Biochemist: The target is a barrier-to-autointegration factor-like protein from the nasuta subgroup, possibly just one domain of it. Where is the site?

Structural biologist: It spans a central helix, the adjoining loop and the C-terminal helix. All structures and binding outcomes here are computational estimates, and none has been measured.

Biochemist: The target sequence is MNRDYPSTSQKQRDFMEPMGDKLVTRLPGIGETLGDRMTNAGYQKASQVLGQYLAVDQNRQEFGHFMKDTCNANTKQSSDCYNGLKEWTREFL

The starting binder, a nanobody, is QVQLQESGGGLVQAGGSLRLSCAASGNTSDARYFGWYRQAPGKEREFVAAIIREESRFYADSVKGRFTISRDNAKNTVYLQMNSLKPEDTAVYYCASNLKRYWGQGTQVTVSS

Co-folded model of the target and the binder:
């Protein structure tokens, strides 16, 4: 399973498309383990994580706290997710 | 280049309702994101609600369940329906587009106890 999962860099490139109903695991930095935790916490869709990114007014530190508290993301996972959302919003919003 | 004009602010008693409007003009075909933000005196501007296109709506925890954002594409207008207002909702409310690239001049909402 995880060996077939795209790298963070590949996910960043692949994520540059409309978000739609994509699952949280489509976000850079969120693999199957973090995705399961996110889903159990009520964040099944990537758009719900985008909502939190917007709700903290795009603040990197507060978003990192959300990621740690919600799915126990480490600093790199949180940063990758943040950067993916930042780039997505710059491209599509 | 999007121009935004807010309206609908005013004085209301706690528990009351107001509906804010944000009329958009200019090159609105590229405006996929509209957001409402607010700033109380002496505080930083904070996120209130956002709508992406006509479908995805997002809210700050402090307003969830009380405020509703919507969009009328025919009128190029975004609305913020504010119900069950509290004194802590008192602020200047701003509409923003293209994330936070374009801003209106703001409309004052004052909620008295």
């Amino acid at each position: 399973m995880n060996r077939d999962y795209p790298s963070t860099s590949q996910k960043q490139r692949d994520f540059m498309e409309p978000m739609g109903d994509k699952l949280v695991t489509r976000l850079p930095g969120i693999g199957e383990t973090l995705g399961d935790r996110m889903t159990n916490a009520g964040y099944q869709k990537a758009s719900q994580v985008l909502g939190q990114y917007l709700a903290v007014d795009q603040n990197r530190q507060e978003f990192g706290h959300f990621m740690k508290d919600t799915c126990n993301a480490n600093t790199k996972q949180s940063s990758d997710c943040y950067n993916g959302l930042k780039e997505w919003t710059r491209e599509f919003l | 280049q999007v121009q935004l004009q807010e309206s609908g602010g005013g004085l209301v008693q706690a528990g009351g309702s107001l509906r804010l409007s944000c009329a958009a003009s200019g090159n609105t075909s590229d405006a996929r994101y509209f957001g409402w933000y607010r700033q109380a005196p002496g505080k930083e501007r904070e996120f209130v609600a956002a709508i992406i296109r006509e479908e995805s709506r997002f809210y700050a925890d402090s307003v969830k369940g009380r405020f509703t954002i919507s969009r009328d594409n025919a009128k190029n207008t975004v609305y913020l329906q504010m119900n069950s207002l509290k004194p802590e909702d008192t602020a200047v409310y701003y509409c923003a587009s293209n994330l936070k690239r374009y801003w209106g001049q703001g409309t004052q909402v004052t909620v008295s106890s």

Numbering runs sequentially along each chain, without an antibody scheme. In the first step, is Y33V/N98W/L99V in the binder likely to hurt the interaction?

Structural biologist: Yes, the prediction is far worse, with no reliable placement on the target. Originally, Tyr33 in CDR1 rests on target Leu54 and Leu93. In CDR3, Leu99 meets target Thr89 and Leu93, which Asn98 only grazes. Smaller valines may leave gaps and tryptophan may crowd, but the effects cannot be separated.

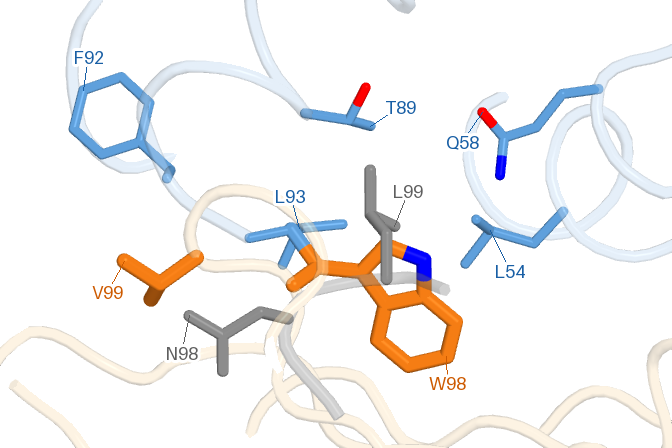
N98W and L99V near target Thr89 and Leu93, with old side chains gray, new ones orange and target residues blue. Only one of the repeated predictions is pictured each time, with dashes for its possible hydrogen bonds; the description keeps to bonds found in a majority of the models.

Biochemist: How does S56M/F58T stack up against the starting design?

Structural biologist: It is predicted to be ahead, and becomes the working design. In CDR2, Ser56 has no lasting contact, whereas the longer, nonpolar Met56 reaches target Ser47, Leu50 and Gly51. Thr58 keeps Phe58's contacts with target Gly51 and Leu54 and adds a hydrogen bond to the Gly51 backbone. Glycine's lack of a side chain probably lets both approach closely.

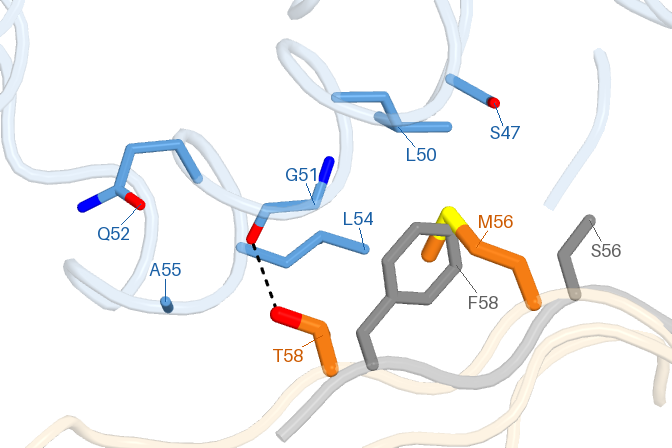
S56M and F58T beside target Ser47, Leu50, Gly51 and Leu54.

Biochemist: Does I52V/N98S leave binding intact?

Structural biologist: Yes, predicted binding is essentially untouched, so the working design stays. Val52 in CDR2 sits against target Leu93 as isoleucine does, and Ser98, like asparagine, only brushes it. Met56 loses target Ser47 at no evident cost.

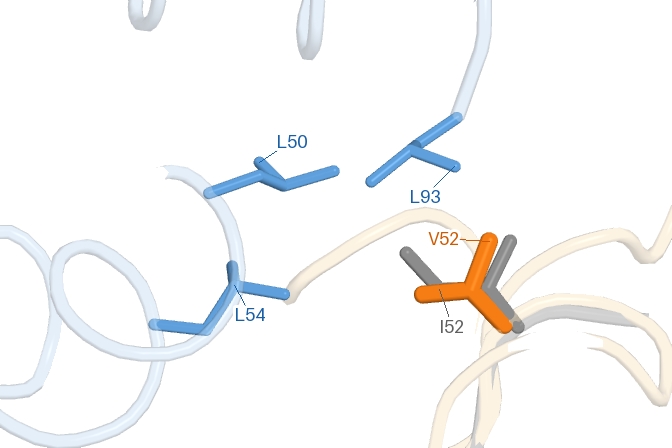
I52V near target Leu54 and Leu93.

Biochemist: Does R32L/T58L/L99Y strengthen or weaken the complex?

Structural biologist: It is predicted to weaken it greatly, leaving no trustworthy arrangement. Arg32 in CDR1 lies against target Phe92 and hydrogen-bonds to its backbone. Leucine side chains can replace neither that bond nor Thr58's, and tyrosine may be too bulky for Leu99's place.

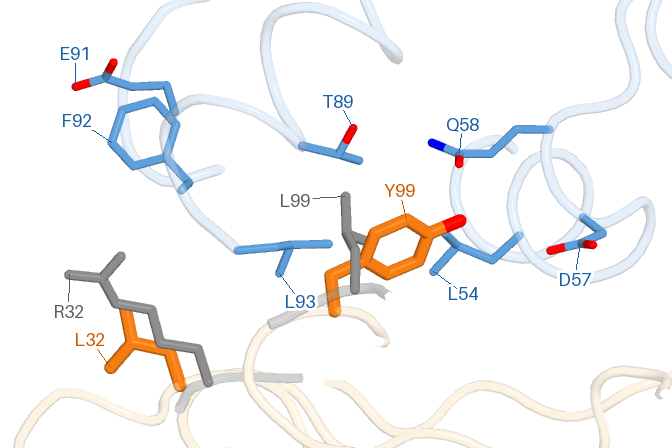
R32L and L99Y near target Thr89, Phe92 and Leu93.

Biochemist: Does I52F/T58L/L99I raise, lower or preserve binding?

Structural biologist: It lowers predicted binding sharply, again without a dependable pose. The Thr58 hydroxyl goes, and both Ile52 and Leu99, which flank target Leu93, change shape. Hydrophobic character alone seems insufficient.

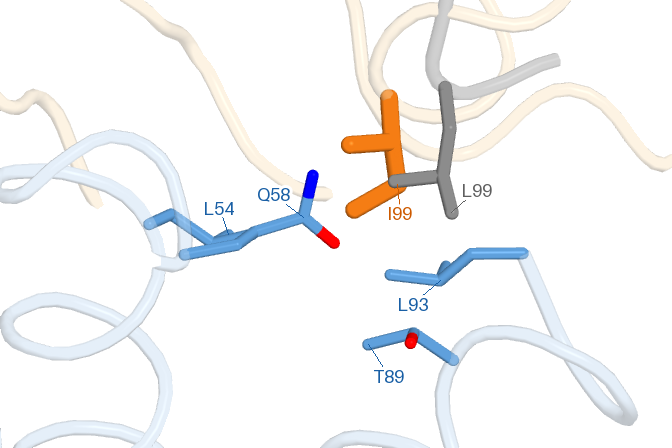
L99I near target Thr89 and Leu93.

Biochemist: Is Y33V/I52F/N98F/K100R likely to hurt?

Structural biologist: Yes, severely, and the model cannot place it confidently. Lys100 in CDR3 forms a salt bridge with target Asp57, and arginine retains the charge for that. I suspect the reshuffling of bulk at 33, 52 and 98, around target Leu93, though nothing isolates it.

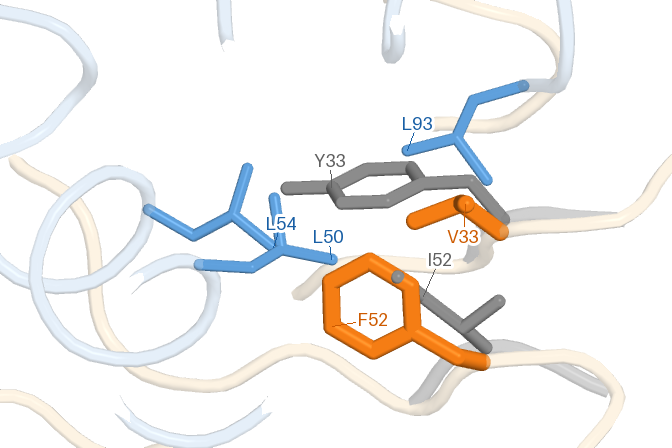
Y33V and I52F near target Leu54 and Leu93, with the variant laid onto the earlier pose.

Biochemist: How does R32I/Y33E/I52S/T58R compare with the working design?

Structural biologist: Far behind in the prediction, with no credible docking. Glutamate and serine replace residues that cover the target's leucines, isoleucine lacks Arg32's hydrogen-bonding group, and a long, charged arginine replaces the threonine beside target Gly51. Any of these could be costly.

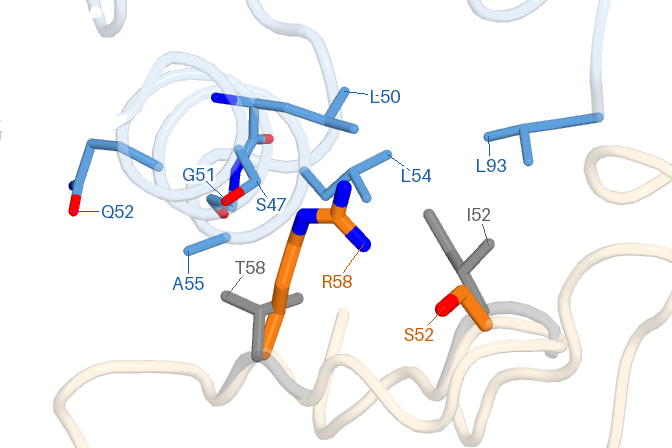
I52S and T58R near target Gly51, Leu54 and Leu93, with the variant laid onto the earlier pose.

Biochemist: Does binding survive R32D/T58S/L99I?

Structural biologist: No, it is predicted to be badly impaired. Asp32 loses the bond to target Phe92 and only skims Phe92 and Leu93, perhaps because a carboxylate cannot donate to a backbone carbonyl. Ser58 still touches target Gly51 but loses the hydrogen bond and Leu54, so threonine's methyl may matter too. Ile99 keeps leucine's partners.

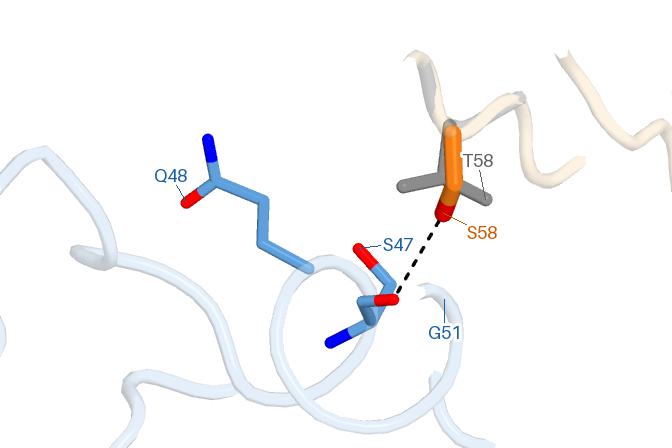
T58S near target Ser47 and Gly51, with the old binder laid onto the new pose.

Biochemist: Is the complex stronger or weaker with Y33F/T58V?

Structural biologist: Weaker, as modelled. Phe33 keeps target Leu93 but loses Leu54. Val58 has threonine's shape without its hydroxyl, and touches target Gly51 while losing the hydrogen bond and Leu54. Binder framework residue Phe47 also leaves target Asp57. Either change could be responsible.

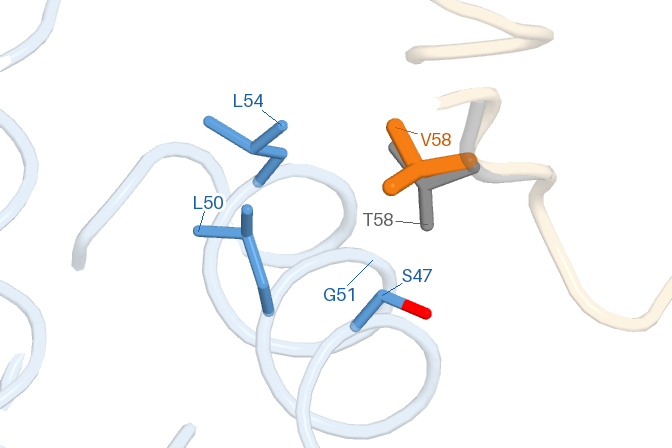
T58V near target Gly51 and Leu54, with the old binder laid onto the new pose.

Biochemist: What does I52V/R53Y/E54G/N98K do to binding?

Structural biologist: It raises predicted binding, and all four changes enter the working design. In CDR2, Arg53 has no stable partner, but Tyr53 lies against target Met16 and hydrogen-bonds to the Glu17 backbone. Val52 keeps target Leu93 and adds Met16. Binder position 54 stays out of steady contact, Lys98 only grazes target Leu93, and Met56 loses target Ser47. The wider footprint plausibly explains the gain.

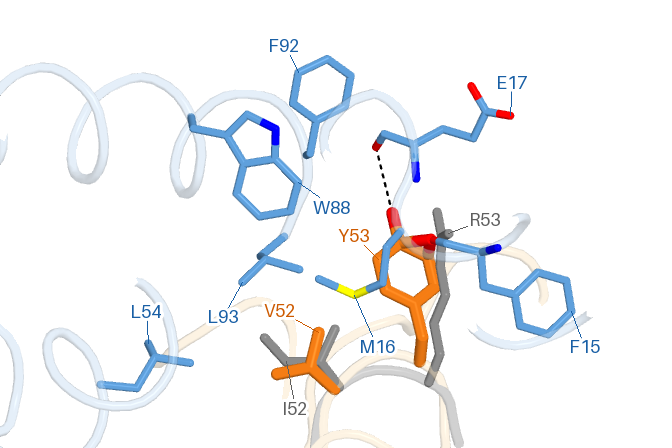
I52V and R53Y near target Met16, Glu17 and Leu93, with the old binder laid onto the new pose.

Biochemist: Would Y59F/K100S harm the interaction?

Structural biologist: Yes, the prediction falls steeply and offers no reliable pose. Tyr59 in CDR2 scarcely reaches target Ala55, so the likelier cause is that short, neutral serine cannot replace Lys100's salt bridge to target Asp57.

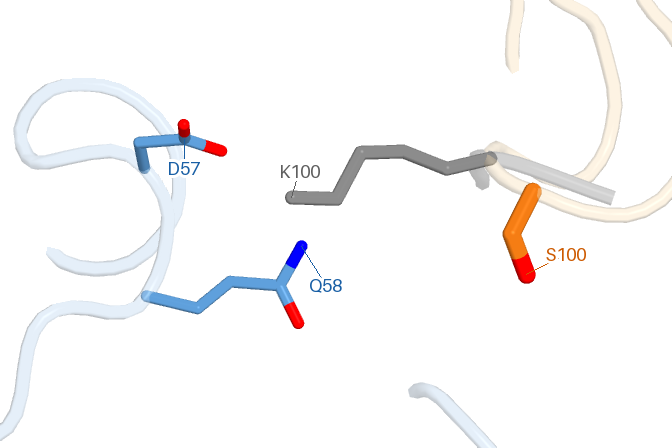
K100S near target Asp57 and Gln58, with the variant laid onto the earlier pose.

Biochemist: Where does Y33W/K98R stand against the working design?

Structural biologist: Far behind, by prediction. Trp33 keeps target Leu93 and gains a backbone-to-backbone hydrogen bond there, but loses Leu54, while Arg98 remains peripheral. Binder Arg32 gains target Leu93, and binder Tyr37 contacts and hydrogen-bonds to target Asp57. However, Phe47 loses target Leu54 and Ala55, and Met56 loses target Leu50. The larger ring may lever the binder off the central helix.

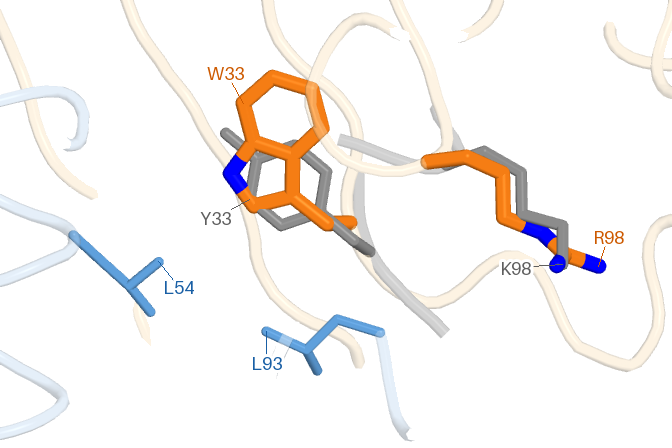
Y33W and K98R near target Leu54 and Leu93.

Biochemist: Does V52G/K100Q keep binding intact?

Structural biologist: No, predicted binding drops heavily and the binder sits differently. Position 52 gives up target Met16 and Leu93, with glycine just brushing target Gln52. Neutral Gln100 lies on target Asn40 instead of pairing with Asp57. Removing both a nonpolar contact and a charge pair probably unseats it.

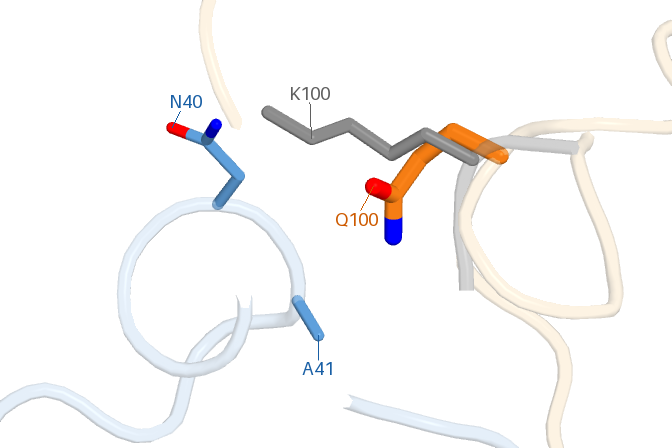
K100Q near target Asn40 and Ala41, with the old binder laid onto the new pose.

Biochemist: Does V52Y/E55N tighten or loosen the complex?

Structural biologist: It is expected to loosen it greatly, and no convincing pose emerges. Glu55 in CDR2 has no steady partner, so I suspect tyrosine overfills Val52's space by target Met16 and Leu93. The variants carrying Phe52 fit that reading.

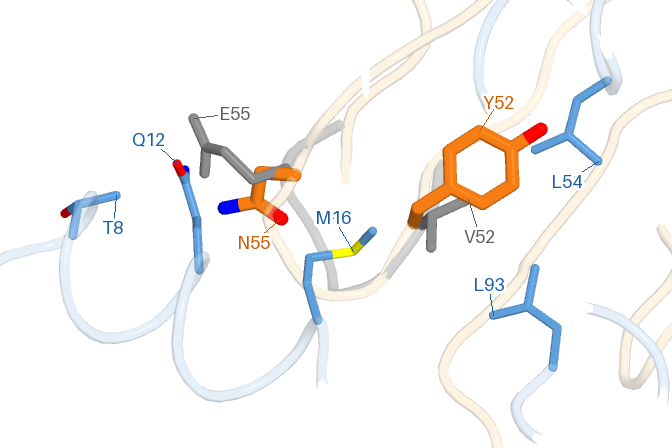
V52Y and E55N near target Met16 and Leu93, with the variant laid onto the earlier pose.

Biochemist: Does binding rise, fall or hold with R32N/Y33F/Y59H?

Structural biologist: It rises in the prediction, making this the working design. Asn32's amide can donate a hydrogen bond, and it keeps the one to the target Phe92 backbone. Phe33 retains target Leu54 and Leu93, and His59, like tyrosine, only skims target Ala55. Tyr53 newly meets target Trp88, though the contacts don't show which change helps. Phe33 is tolerated here, which points toward T58V in the earlier Y33F/T58V loss.

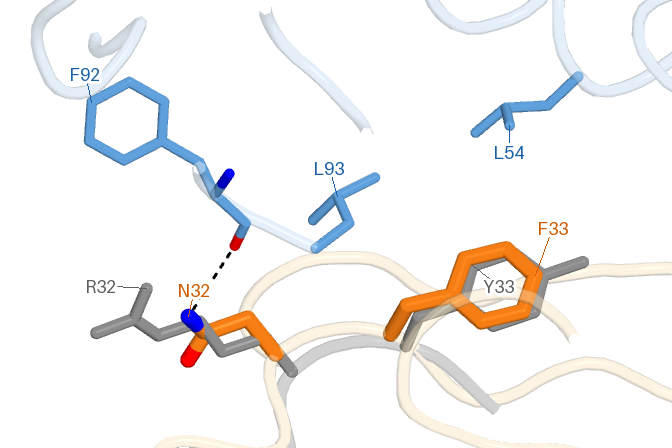
R32N and Y33F near target Leu54, Phe92 and Leu93.

Biochemist: Is Y53L/R101E likely to hurt binding?

Structural biologist: Yes, the prediction is worse. Leu53 loses tyrosine's contact with target Trp88, perhaps lacking the ring's reach. In CDR3, Arg101 grazes target Thr89, Arg90 and Leu93, while Glu101 has no lasting contact. Leu99 also trades target Thr89 and Leu93 for Gln58, so the loss may extend beyond the changed positions.

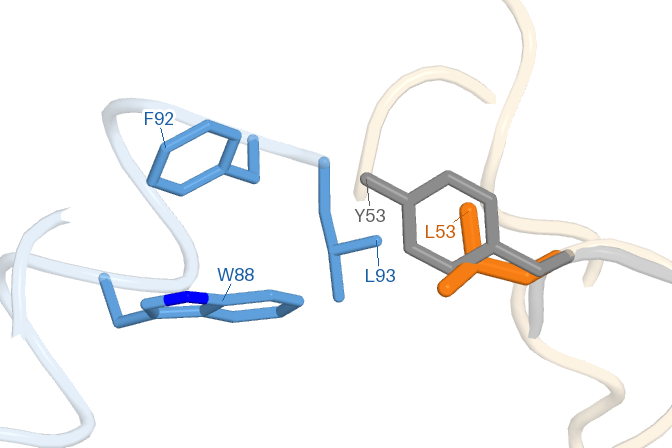
Y53L near target Trp88, Phe92 and Leu93.

Biochemist: Which design is best overall?

Structural biologist: The one combining S56M/F58T, I52V/R53Y/E54G/N98K and R32N/Y33F/Y59H. It has a confidently modelled interface and is predicted to bind far better than the start.

Its sequence is QVQLQESGGGLVQAGGSLRLSCAASGNTSDANFFGWYRQAPGKEREFVAAIVYGEMRTHADSVKGRFTISRDNAKNTVYLQMNSLKPEDTAVYYCASKLKRYWGQGTQVTVSS

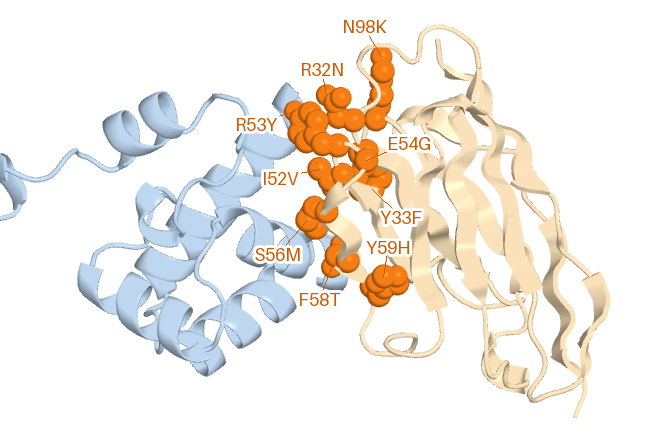
The final complex, with the target pale blue, the binder pale orange and side chains differing from the start as orange spheres.

Biochemist: So what does this target want from a binder?

Structural biologist: The predictions favor well-fitted nonpolar cover for target Leu54 and Leu93: Phe or Tyr at binder position 33, Val or Ile at 52, and Leu99, which also meets target Thr89 and forms a backbone hydrogen bond with Leu93. Phe47 covers target Leu54, Ala55 and Asp57, Met56 covers target Leu50 and Gly51, and aromatic Tyr53 reaches target Trp88.

The favored polar anchors are Asn or Arg at 32 for the target Phe92 backbone, Thr58 for the target Gly51 backbone, and Lys100 for target Asp57.

They disfavor variants with Val, Glu or Trp at 33, aromatic or tiny residues at 52, a neutral residue at 100, or replacements for Thr58 or Leu99. Since every step combines changes, these preferences for individual positions remain inferences.